The starting design is a nanobody modelled against UPF0235 protein D3874_17035 from Alphaproteobacteria, where it lies across the N-terminal loop, two strands and a helix.

Target: MTGLPYSAEAGGKAVRLAVKLTPRASRNALDSIVAGADGRAALVIRLNAPPVDGAANEALIRFVADGLHLPKSAVVIKSGHTSRQKLLVIEGAAPALLQRIEEWLKAALSKSRQGAP

Starting nanobody: DVQLVESGGGLVQAGGSLRLSCAASGFTGTILLLYWGRQAPGKGREWVSGIIDFFNAIAYAKSVKGRFTISRDNAKNTLYLQMNNLKPEDTALYYCARIERGRGILEYWGQGTQVTVSS

Modelled complex:
């Protein structure tokens, strides 16, 4: 169990990503990290998606795949299909995926900075 | 030889306060996350509060928001949790945890400090 919203699966061929979806946003965005379920944090993702369950899930998959530069087929919702709290599985070599996720999160933090700390 | 040592736990009546400390030593990696978890008897671990270093943010579990305050002193390499208005359901073994990037992502846990809140 990790305190981060993401962790490698056993076998090293996928990464799990815990997400909390914020619906009806003005645009798609990686927003923040919050306390999630099961002793881990969750990544808050804002989506400008229609109020249709399948559309929101498809938008989430597309947003994550685009952010990580992966095909949509590599991103699967494992649980929470009708919930705002979702667990995604991202297929691929775990060391590379973990680094891609870290770089993706860091880019979002860079955009929020006003200057050098 | 890395080490996380929690202190400051104890027995306190409901409504009281405690301040937990977590002293870190021997670490050389880049901090990704510093956080407190807790585990009550017969239950799984709960993520309580964290400082997400690379996102420059602080997060709290819903159950403790407004009552607990996480902080750190970088000069002393120490993480704190100020716990106010304690409730019996806060009774748990409290662990500090540190996630670093070194050769990979590594997570370290202290042994924990017991907090017991009597009604």
């Amino acid at each position: 169990m990790t305190g981060l919203p993401y962790s490698a699966e056993a076998g090293g061929k996928a990464v799990r990503l815990a997400v909390k979806l914020t619906p009806r946003a003005s645009r798609n965005a990686l927003d923040s990290i919050v306390a999630g379920a099961d002793g881990r944090a969750a990544l808050v993702i804002r989506l400008n998606a229609p109020p249709v369950d399948g559309a929101a899930n498809e938008a989430l998959i597309r947003f994550v795949a685009d952010g990580l530069h992966l095909p949509k087929s590599a991103v699967v919702i494992k649980s929470g299909h009708t919930s705002r709290q979702k667990l995604l599985v991202i297929e691929g070599a775990a060391p590379a995926l973990l680094q891609r996720i870290e770089e993706w999160l860091k880019a979002a933090l860079s955009k929020s900075r006003q200057g050098a700390p | 030889d890395v080490q996380l040592v929690e202190s400051g736990g104890g027995l306190v009546q409901a409504g009281g306060s405690l301040r937990l400390s977590c002293a870190a030593s021997g670490f050389t990696g880049t901090i990704l996350l510093l956080y407190w978890g807790r585990q009550a008897p017969g239950k799984g671990r709960e993520w309580v509060s964290g400082i997400i270093d690379f996102f420059n943010a602080i997060a709290y579990a819903k159950s403790v928001k407004g009552r607990f305050t996480i902080s750190r002193d970088n000069a002393k390499n120490t993480l704190y949790l100020q716990m106010n208005n304690l409730k019996p359901e806060d009774t748990a073994l409290y662990y500090c945890a540190r996630i670093e990037r070194g050769r990979g992502i590594l997570e370290y846990w202290g042994q924990g400090t017991q907090v017991t809140v009597s009604s």

Numbering runs sequentially along each chain, not by an antibody scheme. CDR1 and CDR3 gather around target Gly3 and Leu4, framework Trp47 reaches the turn around target Gly39, and CDR2 and CDR3 meet the helix. Every structure and outcome here is a computer prediction, not a measurement.

Q: Binder Ala57, in CDR2, has no lasting contact with the target. What does A57Y do?

A: It outperforms the start in silico by a wide margin and is carried forward. Tyr57 rests against target Ile33 and Leu109 and hydrogen-bonds to the Ile33 backbone, probably filling a gap between strand and helix. Binder Arg45 also gains a backbone hydrogen bond with target Gly39.

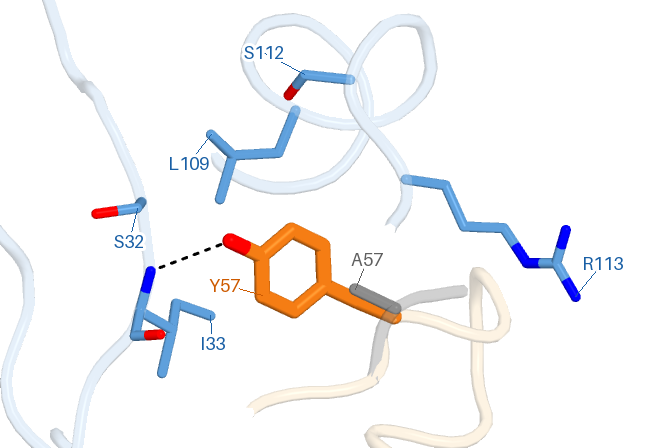
A57Y near target Ile33 and Leu109, with the old binder laid onto the new pose (old side chain gray, new orange, target blue). These views use one predicted model apiece and draw its polar contacts as dashes; the text follows the consensus of the predictions, so the two can differ.

Q: Binder Glu107, in CDR3, touches target Thr2 and hydrogen-bonds to the Gly3 backbone. How does the charge reversal E107R fare?

A: It underperforms the best design so far in silico. Arginine still touches Thr2, but the backbone bond disappears and binder Ile99 leaves target Gly3 and Leu4. This spot may need a hydrogen-bond acceptor.

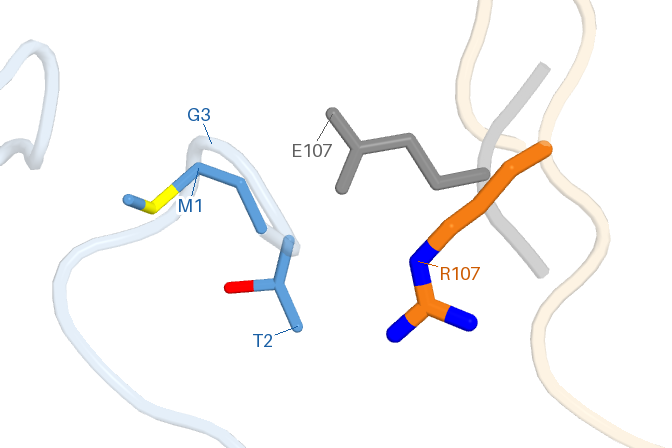
E107R beside target Met1, Thr2 and Gly3.

Q: Binder Arg101, in CDR3, forms a salt bridge with target Glu102. What follows from R101Y?

A: The variant heavily underperforms in silico. It cannot be placed reliably on the target, so its contacts are unknown, but losing the charge pair is a plausible cause.

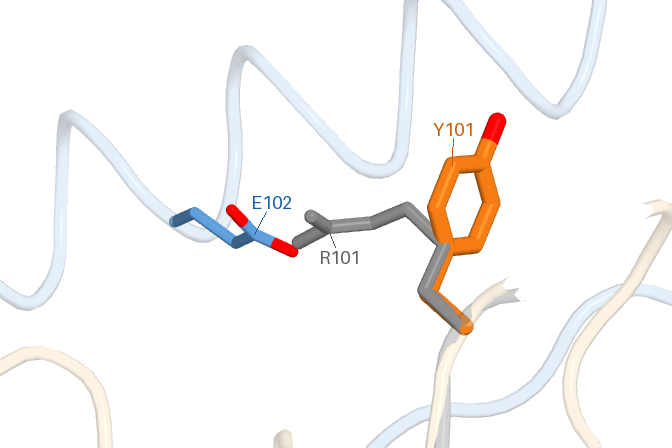
R101Y laid onto the earlier design's pose, beside target Glu102.

Q: Binder Phe55, in CDR2, lies against Leu105, Lys106 and Leu109 of the target helix. What about F55I?

A: This substitution outperforms the best design so far in silico and is kept. Ile55 meets the same residues, while binder Phe54 gains contact with target Leu105. A smaller hydrophobic side chain may let its neighbor settle closer.

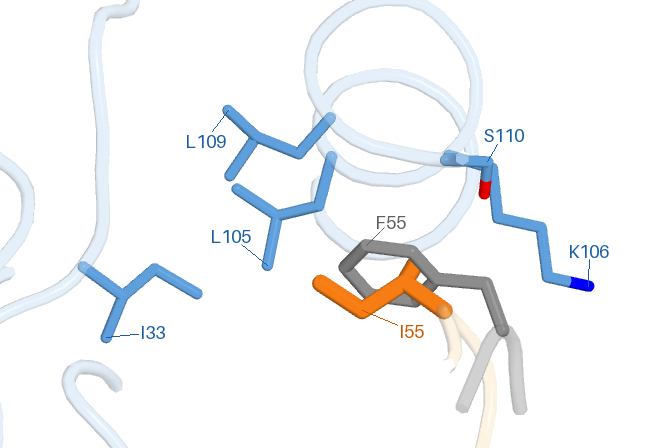
F55I with target Leu105, Lys106 and Leu109.

Q: Binder Ile99, in CDR3, sits against target Gly3 and Leu4. What happens with I99D?

A: In silico, it underperforms badly. Aspartate only grazes Leu4, the pose shifts, and binder Arg45 and Trp47 lose their hydrogen bonds to the target backbone. Burying a charge in this nonpolar patch is probably costly.

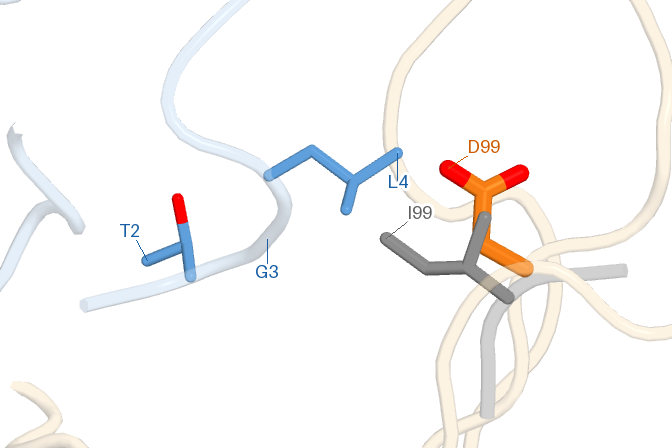
I99D near target Thr2, Gly3 and Leu4.

Q: Binder Ile55 contacts target Leu105, Lys106 and Leu109. How does I55T, also branched but polar, compare?

A: It greatly underperforms isoleucine in silico. Threonine keeps Lys106 and Leu109 but loses Leu105, suggesting that it offers the helix too little nonpolar surface.

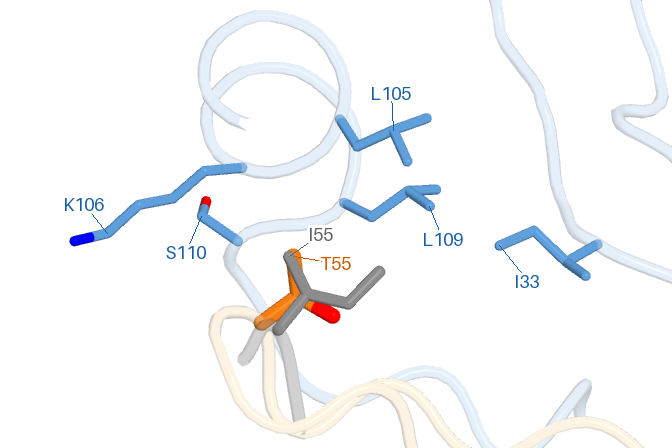
I55T beside target Leu105, Lys106 and Leu109.

Q: Suppose binder Ile55, on that same helical patch, gives way to a ring. What does I55Y bring?

A: Tyrosine underperforms by a large margin in silico. It keeps the helix contacts and adds target Ile33, but binder Phe54 loses target Leu105, and binder Glu107 its hydrogen bond to target Thr2. The bulk may disturb the surrounding fit.

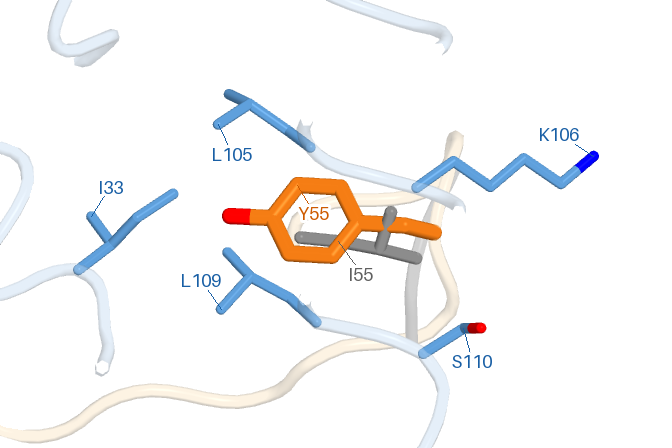
I55Y with target Ile33, Leu105, Lys106 and Leu109.

Q: Binder Ile52, in CDR2, touches target Ile33. What is the effect of I52F?

A: The variant outperforms in silico and becomes the best design so far. Phe52 keeps Ile33 and extends to target Leu4 and Pro5, while binder Ala59 also meets Ile33. The ring likely spans a nonpolar space between loop and strand.

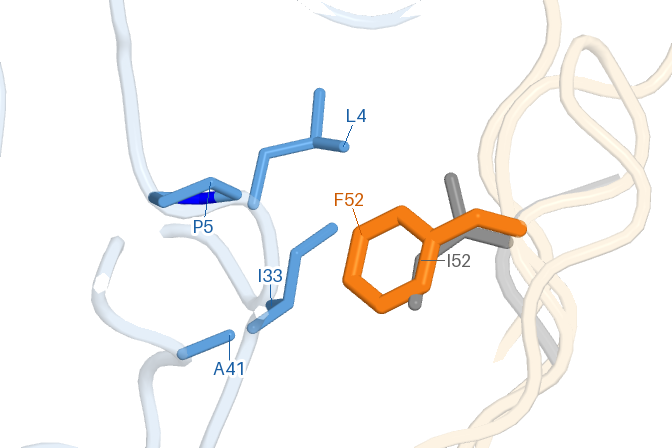
I52F among target Leu4, Pro5, Ile33 and Ala41.

Q: Binder Phe52 now touches target Leu4, Pro5 and Ile33. Where does F52R lead?

A: It underperforms severely in silico, with no trustworthy pose to inspect. Presumably a charged side chain suits these hydrophobic partners poorly.

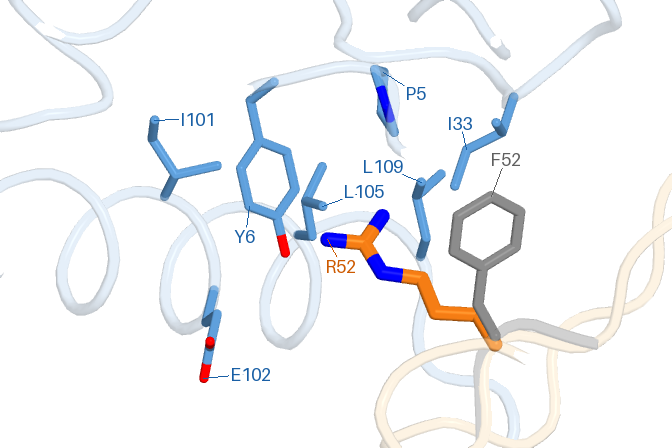
F52R laid onto the earlier design's pose, near target Pro5, Ile33 and Leu105.

Q: Binder Leu32, in CDR1, only brushes target Glu102. What does L32M change?

A: The two designs are about level in silico, so leucine stays. Methionine makes fuller contact with Glu102, but nonpolar contact with a charged residue seems to add little here.

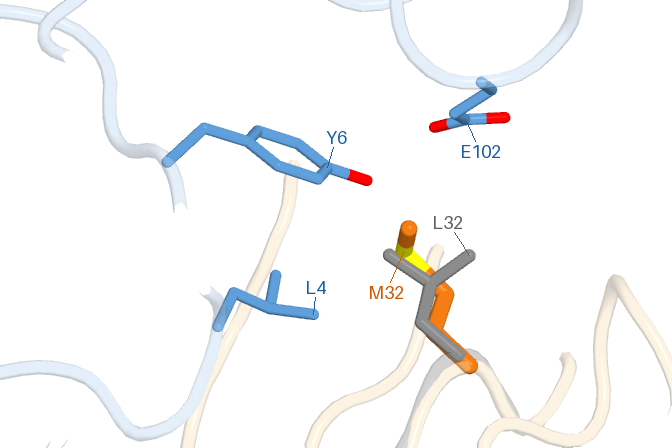
L32M near target Leu4, Tyr6 and Glu102.

Q: Binder Leu33, in CDR1, rests on target Gly3 and Leu4. How does the similarly sized L33N do?

A: This step sharply underperforms in silico. Asparagine keeps Leu4 but loses Gly3, and binder Trp47 trades its hydrogen bond to target Gly3 for one to Gly39. A polar amide probably unsettles this nonpolar cluster.

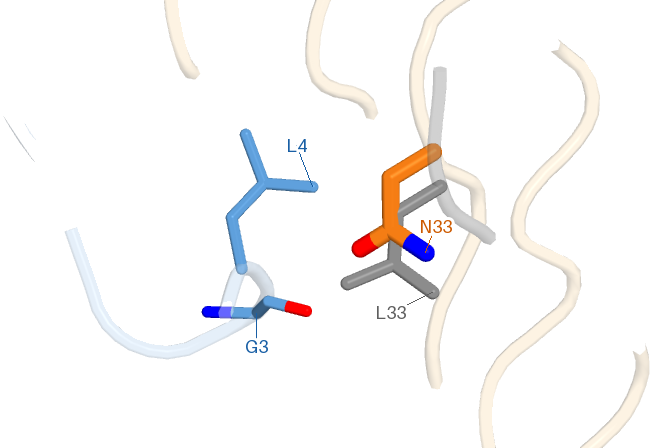
L33N beside target Gly3 and Leu4.

Q: What if binder Leu33, against the same Gly3 and Leu4, is trimmed by L33A?

A: Alanine underperforms leucine in silico, though less than asparagine does. It scarcely reaches target Leu4, and binder Phe52 loses target Pro5. A gap here seems less costly than a polar group.

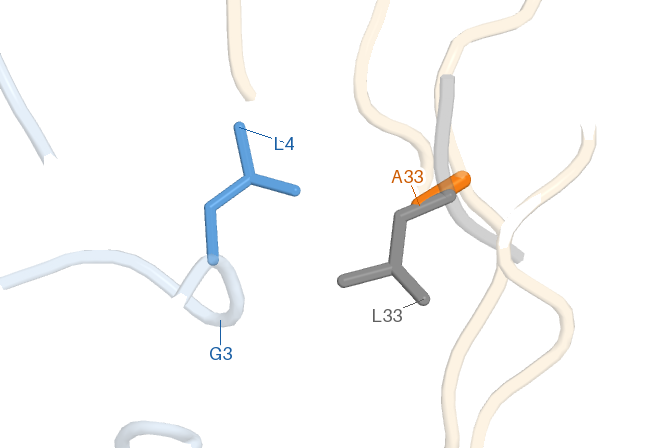
L33A beside target Gly3 and Leu4.

Q: Back at the helix, binder Ile55 meets target Leu105, Lys106 and Leu109. What comes of I55N?

A: In silico it underperforms the best design so far. Asparagine leaves those residues for target Ser110, and lost hydrophobic packing is the likely cost. The contacts do not explain why threonine suffers more.

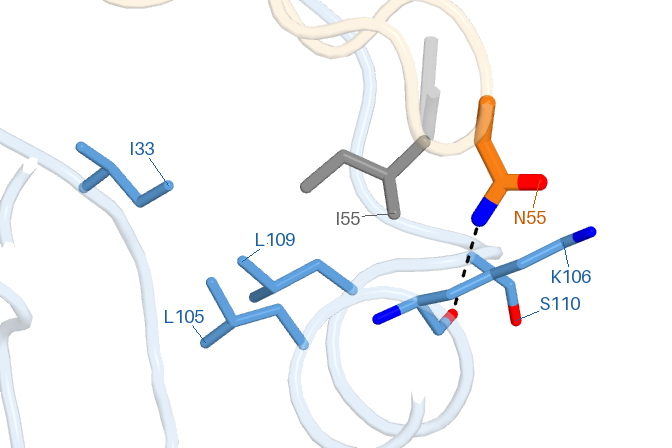
I55N with target Leu105, Lys106, Leu109 and Ser110.

Q: And if binder Ile55, with those same partners, becomes its isomer through I55L?

A: The result is roughly a tie in silico, and isoleucine remains. Leucine holds target Leu105 and Lys106 but not Leu109. Moderate size and nonpolar character appear to matter more than exact branching.

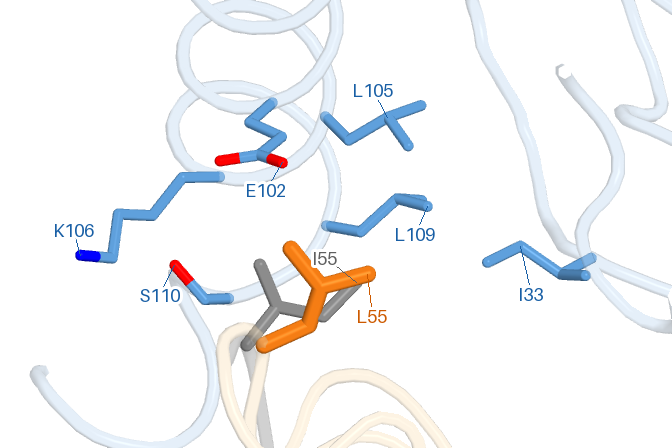
I55L near target Leu105, Lys106 and Leu109.

Q: Binder Tyr35, in CDR1, lies against target Gly3. What does Y35G do?

A: Glycine underperforms tyrosine in silico. It makes no stable contact, binder Phe52 loses target Pro5, and binder Glu107 loses its bond to the Gly3 backbone. The ring may hold the target's loop in place for its neighbors.

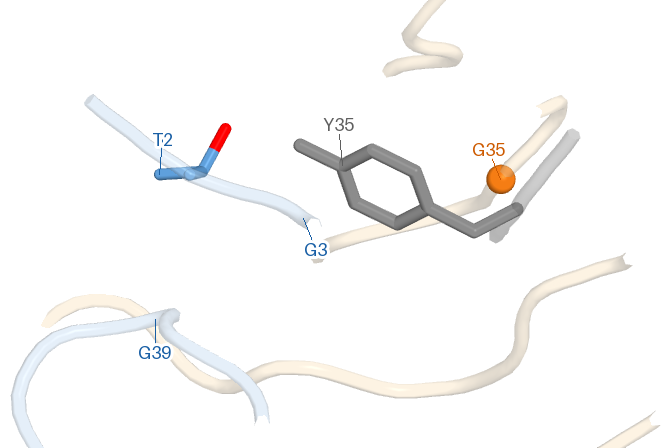
Y35G near target Thr2, Gly3 and Gly39.

Q: Binder Asn56, in CDR2, just skims target Lys111. How does N56D fare?

A: It makes no appreciable difference in silico and is not kept. Aspartate only brushes target Arg113, so this position is probably too peripheral for a firm charge pair.

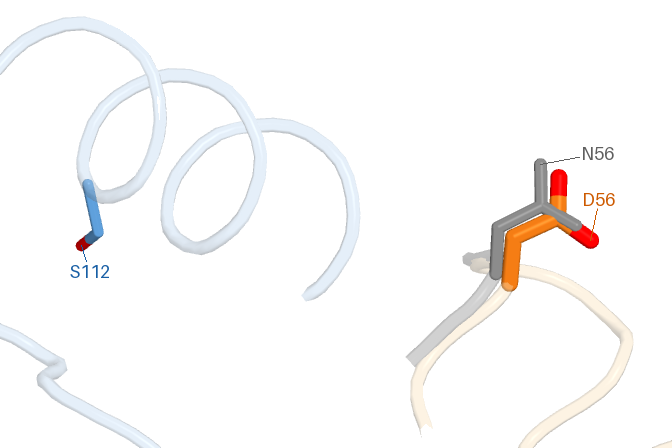
N56D near target Ser112.

The best design overall carries A57Y, F55I and I52F, and it far outperforms the start in silico, with a confidently predicted interface.

Final nanobody: DVQLVESGGGLVQAGGSLRLSCAASGFTGTILLLYWGRQAPGKGREWVSGIFDFINYIAYAKSVKGRFTISRDNAKNTLYLQMNNLKPEDTALYYCARIERGRGILEYWGQGTQVTVSS

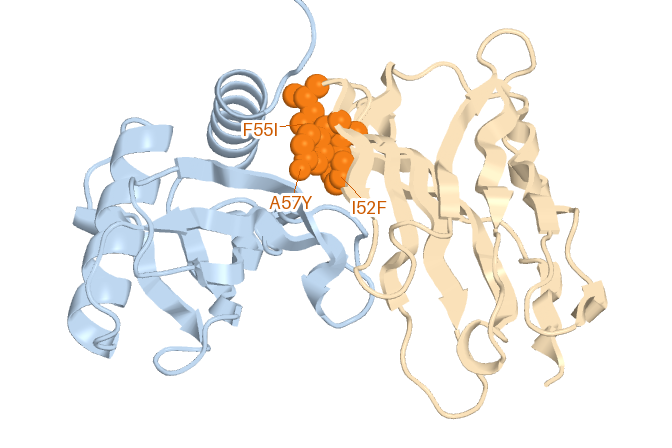
The final complex, target pale blue and binder pale orange, with side chains that differ from the start as orange spheres.

The predictions favor a binder that encloses the target's N-terminal loop with nonpolar Leu33 and Ile99 and aromatic Tyr35 and Phe52, while Glu107 supplies hydrogen bonds. Toward the helix, they favor a binder with tyrosine at 57, isoleucine or leucine at 55, and arginine at 101 opposite target Glu102. Framework Arg45 and Trp47 bond to the target backbone in the model but are untested, and binder positions 32 and 56 tolerate the modest substitutions tried. In the binder, the predictions argue against polar or charged side chains at 33, 52, 55 and 99, a bulky ring at 55, trimming 33 or 35, and giving up the positive charge at 101 or the negative one at 107.